# Reshaping a nanobody against FliW

On the flagellar assembly factor FliW from Niallia, the surface covered by this nanobody is a patch of leucines, isoleucines and aromatic rings, spread across strands, loops and a short helix and interspersed with charged residues.

Target sequence: MEIKTKFHGNVAIEKDKIIRFEQGLPGFEEEKEFYILPLEGGADLFVLQSVATPSLAFVMIDPFLYFKEYAVKIPEDVKELLNIQDTKEVVIFSLLTIKEELKSITANLQGPIVINDRLKRGKQVILVDSDYQTKHELFLFKEQKEGSK

Starting nanobody (VHH, 125 residues): QVQLVESGGGSVQAGGSLRLSCAASGQTSRIFIMGWFRQAPGKEREGVAALNVALGITYYADSVKGRFTVSLDNAKNTVYLQMNSLKPEDTALYYCAAVTPKGRSKSDLLEFNYWGQGTQVTVSA

Structure prediction before any mutation:
Amino acid sequence: MEIKTKFHGNVAIEKDKIIRFEQGLPGFEEEKEFYILPLEGGADLFVLQSVATPSLAFVMIDPFLYFKEYAVKIPEDVKELLNIQDTKEVVIFSLLTIKEELKSITANLQGPIVINDRLKRGKQVILVDSDYQTKHELFLFKEQKEGSK
Amino acid sequence: QVQLVESGGGSVQAGGSLRLSCAASGQTSRIFIMGWFRQAPGKEREGVAALNVALGITYYADSVKGRFTVSLDNAKNTVYLQMNSLKPEDTALYYCAAVTPKGRSKSDLLEFNYWGQGTQVTVSA
């Protein structure tokens, strides 16, 4: 099956790898099916692409590679919704927001994308009992100095 | 480890053009952002342009918008800075820099953690 995508052009996708979001995403509740595409040349970047809407896609990271102390306690109602029976089934992503072109990049650590990778079911989960932010700074261009060695 | 080598600097008259190159080698698959910085004598280093490697999204400082273009050749792991309509105030030592994920920063903020040696650009009136 072939779909049009925001960042990859036309892509042949495998139907059994389509991820079902029964509740859609906040603000996009009618978007029920997404496909994950890796970005070449940018290690550990991914795109959550709407199957139905080519212009709708979200750039994501594996937050555990970028935020050493990040931890997610998945709420029990989410575990039931996604039929999570083993934590090894779970894949977690954080959505990125790119502001003012590339001047600023933030990650939504409060609202991770939680996926049961075995059953291909997903939800954006709000971590209400955490101090995590929806716009956690990942990169800010203007005041960069020579980095750590 | 990532190594960055700039080239393409030189002298040009105002209104002219130059193209800088920055060849990246080593563990280049981890590069998140490539950027260009410059430092004029007696001034602080300033950001000029940047490019996210995977998406091709770019950023330009206001002083260079419309005159400078950053681009990437993935096959050669090389980022370019095309500098058009050059002005004497563009005279500086130009550095290429790269951002990679590091996971050990106290702030978790990604920083440019690899830098080239710099290439001189001189623009005469």

All structures and effects on binding are computed, and none has been tested experimentally. Numbering runs sequentially along each chain and follows no antibody scheme. Each round makes substitutions in the incumbent, the best design so far, and is judged against it.

## Round 1: I57Y

Binder Ile57, in CDR2, rests against target Ile98 and Glu101. With tyrosine, the modelled interface improves, and I57Y is kept.

The ring lies along target Ile98, Lys99 and Glu100. Nearby, binder Leu55 trades target Val59 for Ile98, and binder Thr58 gains a backbone hydrogen bond with target Leu102. This backbone pairing may matter more than the ring itself.

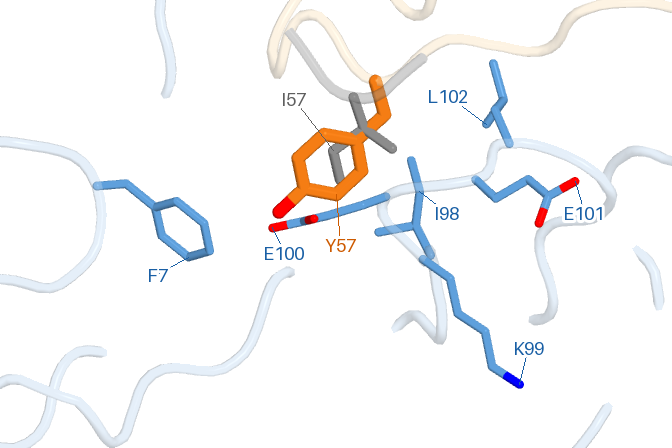
I57Y, with the old side chain gray, the new one orange and target residues, including Ile98, Lys99 and Glu100, blue. In every panel, a dashed line is a polar contact in that particular model; the description keeps to bonds found in a majority of the models.

## Round 2: G103R

In CDR3, binder Gly103 only grazes target Lys68. Arginine improves the modelled interface and joins the incumbent.

It touches target Phe64, Leu65 and Lys68 lightly, while target Ala43 gains packing from binder Pro101 and loses its hydrogen bond with binder Ser29. These contacts do not clearly explain the gain.

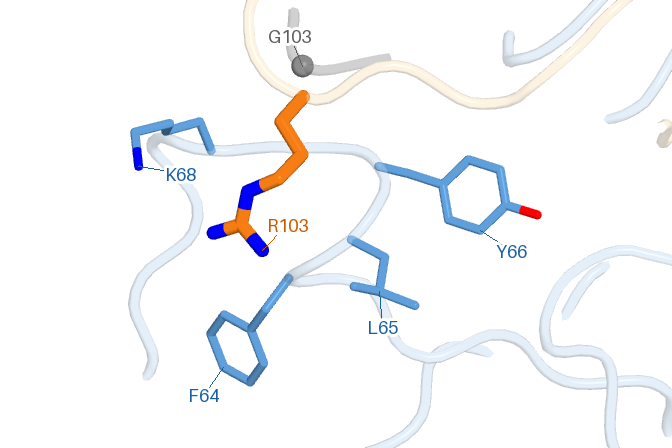
G103R beside target Phe64, Leu65, Tyr66 and Lys68.

## Round 3: D108S

Asp108 of the binder's CDR3 leans on target Phe67 and hydrogen-bonds to His136. The modelled interface deteriorates with serine, so aspartate stays.

Serine merely brushes target Glu137. Losing aspartate's contacts, or its charge, probably outweighs the polar bonds gained elsewhere.

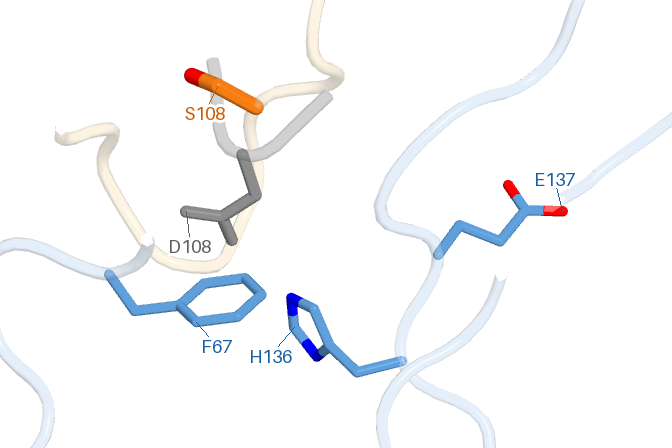
D108S with target Phe67, His136 and Glu137.

## Round 4: L110V

Binder Leu110, in CDR3, nestles against target Tyr66 and Leu138 and pairs with the latter's backbone. Valine makes the modelled interface deteriorate sharply and is discarded.

The shorter side chain keeps both Leu138 interactions but misses Tyr66, suggesting that leucine's reach matters. Some CDR2 contacts also disappear.

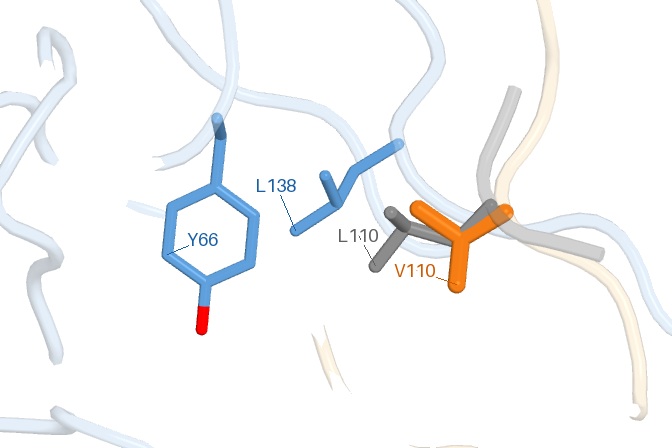
L110V with target Tyr66 and Leu138.

## Round 5: L109T

The neighbouring binder residue, Leu109, lies over target Glu137, Leu138 and Phe139. Threonine leaves the modelled interface about the same, and the incumbent stands.

All three contacts become faint, so this packing is either dispensable or offset by new contacts from binder Phe32 and Tyr59.

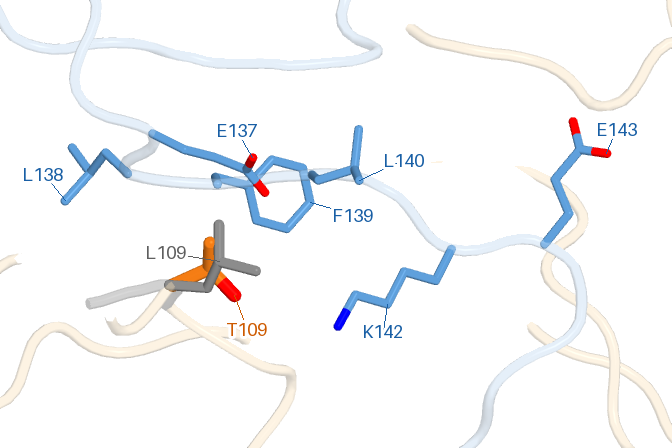
L109T near target Glu137, Leu138 and Phe139.

## Round 6: Y57I

Binder Tyr57, which covers target Ile98, Lys99 and Glu100, reverts to isoleucine. The modelled interface deteriorates, and tyrosine is retained.

Isoleucine meets target Ile98, Glu101 and Leu102, but binder Thr58 loses its backbone bond and binder Leu55 leaves Ile98. The cost seems to lie with these neighbours.

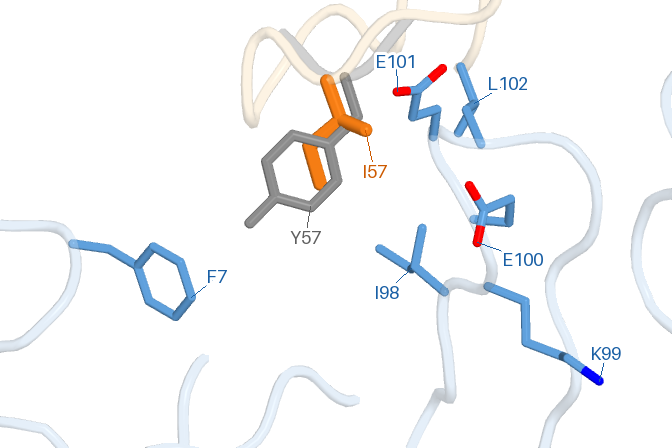
Y57I beside target Phe7 and Ile98 through Leu102.

## Round 7: A50G

Binder Ala50, in CDR2, sets its methyl group against target Phe141. When glycine replaces it, the modelled interface improves, and A50G is carried forward.

Glycine hardly reaches Phe141, while binder Arg103 gains a salt bridge to target Asp44 and packing with Leu65. Removing the methyl may let the binder settle differently, though the link is indirect.

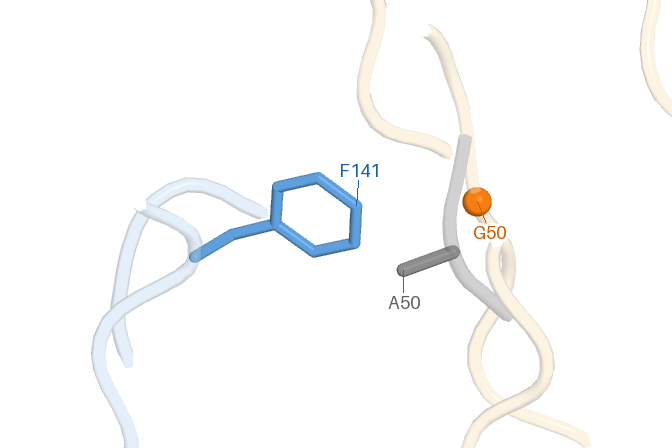
A50G next to target Phe141.

## Round 8: S29L, I33R, L51Y and E111Q

Binder Ile33 (CDR1) presses on target Phe139. Binder Ser29 (CDR1), Leu51 (CDR2) and Glu111 (CDR3) skim target Gly42, Leu102 and Gln144, respectively. With all four replaced, the modelled interface deteriorates severely, and none is kept.

The variant cannot be placed reliably on FliW. A charge at hydrophobic position 33 is one plausible cause, but no substitution can be singled out.

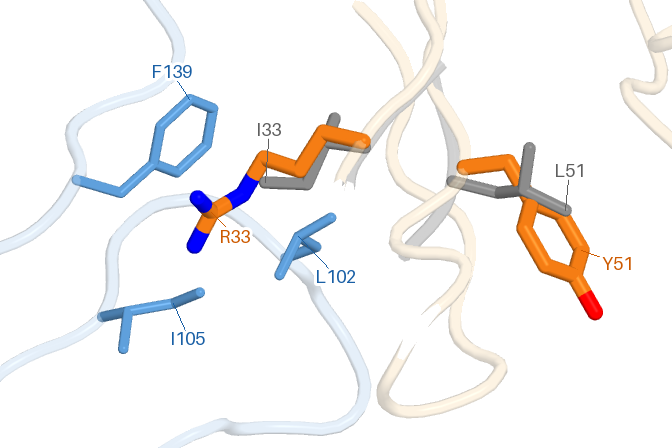
I33R and L51Y laid onto the earlier design's pose, with target Leu102, Ile105 and Phe139.

## Round 9: Y57I

The reversion recurs with Gly50 present and binder Tyr57 still on target Ile98, Lys99 and Glu100. Again the modelled interface deteriorates, leaving the incumbent in place.

Isoleucine contacts target Ile98, Glu100 and Leu102. Binder Leu55 loses Ile98, and binder Thr58 loses its backbone bond, here to Glu100, which again points to backbone pairing.

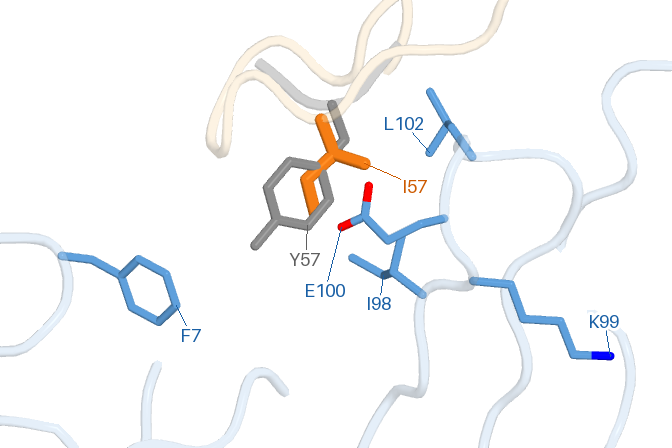
Y57I with target Ile98, Lys99, Glu100 and Leu102.

## Round 10: R30S, T100V, R104I and K106L

Binder Arg30 (CDR1) grazes target Gly42. In CDR3, Arg104 grazes target Leu65, while binder Thr100 and Lys106 have no consistent partner. Together the substitutions improve the modelled interface, and all four enter the incumbent.

Binder Ile104 pairs with the backbone of target Tyr66 and Lys68 and lies against Phe67. Binder Leu106 contacts target Phe67, Glu69 and His136, with backbone hydrogen bonds to the last two. Binder Ser30 and Val100 make little or no contact, and Arg103 exchanges its salt bridge for contacts with target Phe64, Tyr66 and Phe67. Nonpolar side chains plausibly suit the Phe67 ring better than charged ones, but the credit belongs to the set.

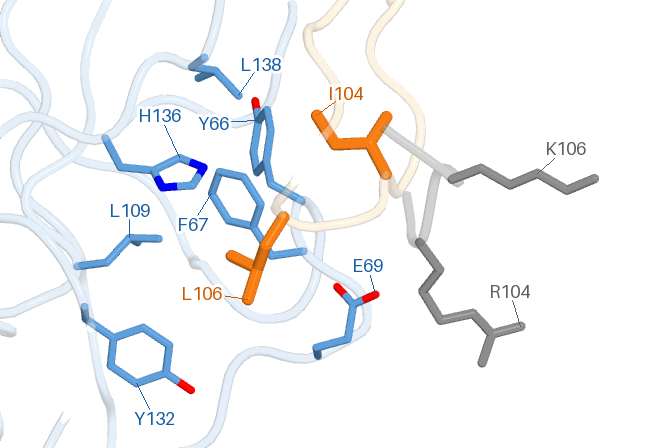
K106L and R104I near target Tyr66, Phe67, Glu69 and His136, with the old binder laid onto the new pose.

## Round 11: V99P

Binder Val99, in CDR3, sits against target Phe139. Proline brings a large deterioration in the modelled interface and is rejected.

No dependable pose emerges. Proline changes the side chain's shape and removes a backbone hydrogen-bond donor, either of which could unsettle the loop's base.

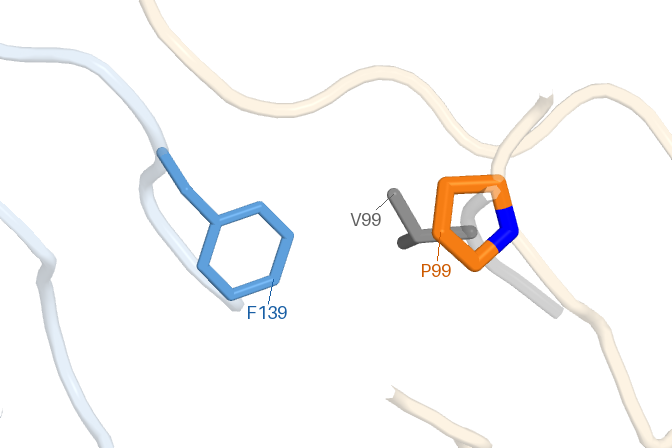
V99P laid onto the earlier design's pose, beside target Phe139.

## Round 12: D108E

By now binder Asp108 only brushes target Glu137. The modelled interface holds steady with glutamate, which is not adopted.

The light contact persists, although binder Ser105 loses its hydrogen bond to target Glu69. Either acid appears adequate at this now peripheral position.

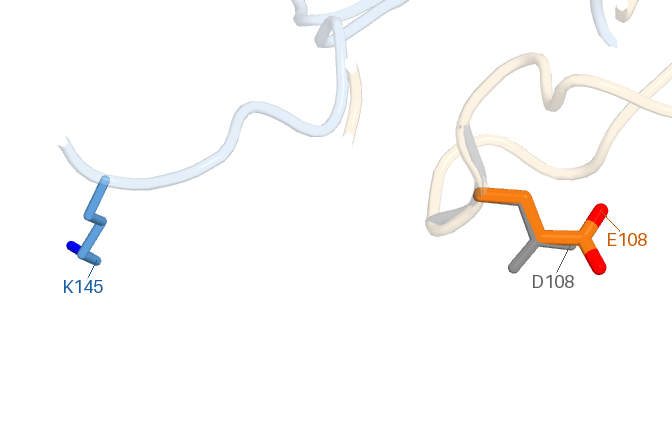
D108E with target Lys145.

## Round 13: Y57T

Threonine replaces binder Tyr57 over target Ile98, Lys99 and Glu100. The modelled interface changes little, and the incumbent keeps tyrosine.

Threonine makes only glancing contacts and binder Leu55 loses target Ile98, yet binder Thr58 keeps its backbone pairing. That may distinguish threonine from isoleucine, though the surrounding design also differs.

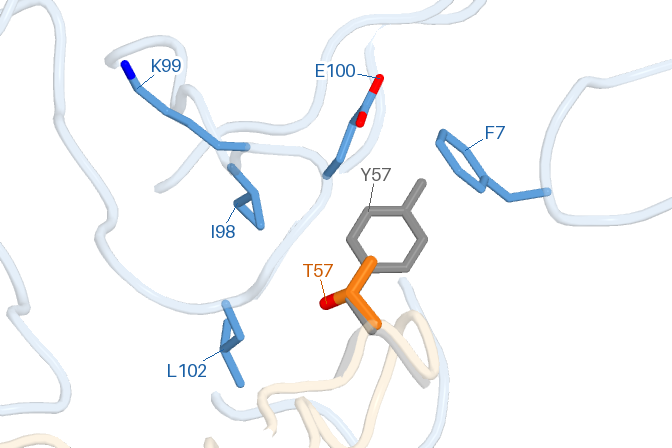
Y57T near target Ile98, Glu100 and Leu102.

## Round 14: L109T

Binder Leu109 now touches target Glu137, Leu138, Leu140 and Glu143. Threonine neither improves the modelled interface nor makes it deteriorate appreciably, so leucine remains.

Threonine still packs against Glu137 and Leu138, and the extra reach of leucine seems to add little.

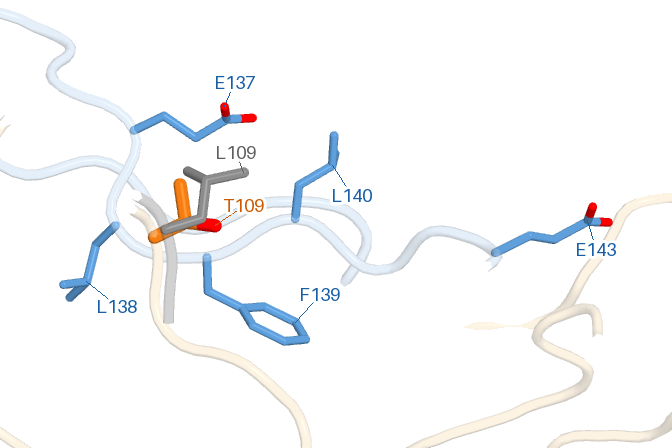
L109T with target Glu137, Leu138, Leu140 and Glu143.

## Round 15: V99T

Binder Val99, resting on target Phe139, becomes threonine. The modelled interface deteriorates steeply, and valine stays.

The binder's placement becomes uncertain. Since threonine resembles valine in shape but swaps a methyl for a hydroxyl, the site probably needs nonpolar character as well as fit.

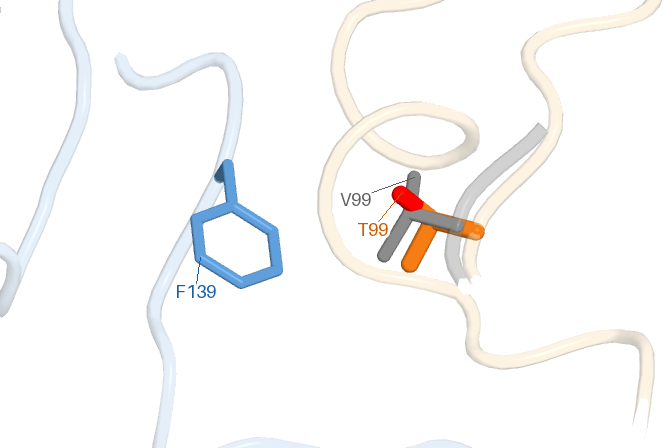
V99T laid onto the earlier design's pose, next to target Phe139.

## Round 16: P101F

In CDR3, binder Pro101 fits against target Ala43 and Tyr66. With phenylalanine, the modelled interface deteriorates greatly, and the substitution is dropped.

The pose shifts, and the ring keeps only Ala43. Binder Leu110 loses target Tyr66, and binder Arg103 loses target Phe67. Added bulk or lost rigidity likely displaces the loop.

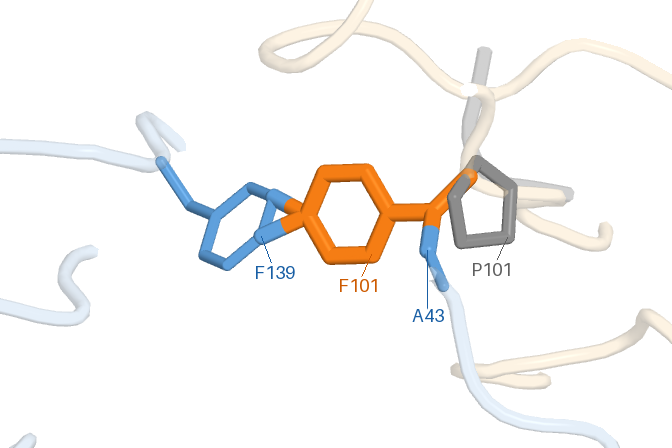
P101F with target Ala43 and Phe139, the old binder laid onto the new pose.

## The resulting design

The best design is the incumbent from round 10, carrying R30S, A50G, I57Y, T100V, G103R, R104I and K106L. Its modelled interface is confidently predicted and improves greatly on the start.

Final sequence: QVQLVESGGGSVQAGGSLRLSCAASGQTSSIFIMGWFRQAPGKEREGVAGLNVALGYTYYADSVKGRFTVSLDNAKNTVYLQMNSLKPEDTALYYCAAVVPKRISLSDLLEFNYWGQGTQVTVSA

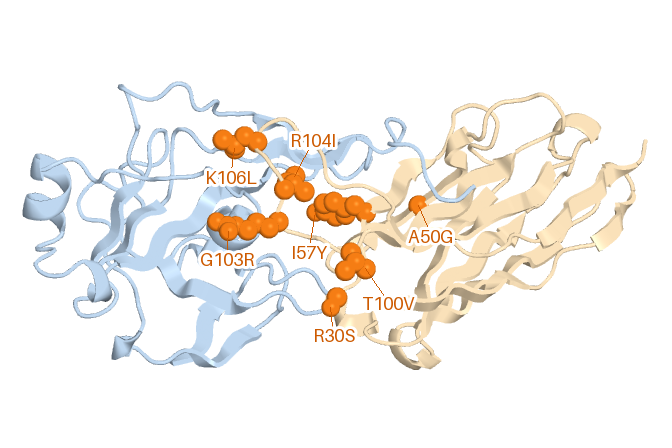
The whole final complex, with the target pale blue, the binder pale orange and side chains that differ from the start as orange spheres.

## What FliW wants from a binder

The predictions favor a closely fitted hydrophobic core in CDR3: nonpolar Val99 on target Phe139, compact Pro101 against target Ala43 and Tyr66, and Leu110 spanning target Tyr66 and Leu138. They also favor Arg103 and, as part of a group of substitutions, aliphatic residues at binder positions 104 and 106 around target Phe67.

In CDR2, the predictions prefer glycine to alanine at position 50. At position 57 they accept tyrosine or threonine, both of which preserve binder Thr58's backbone pairing with the target. Binder position 108 takes either acid, and 109 tolerates threonine.

The changes to avoid in the binder, by these predictions, are threonine or proline at 99, a bulky ring at 101, shortening Leu110 to valine, isoleucine at 57, and serine at 108 while aspartate there bonds to target His136.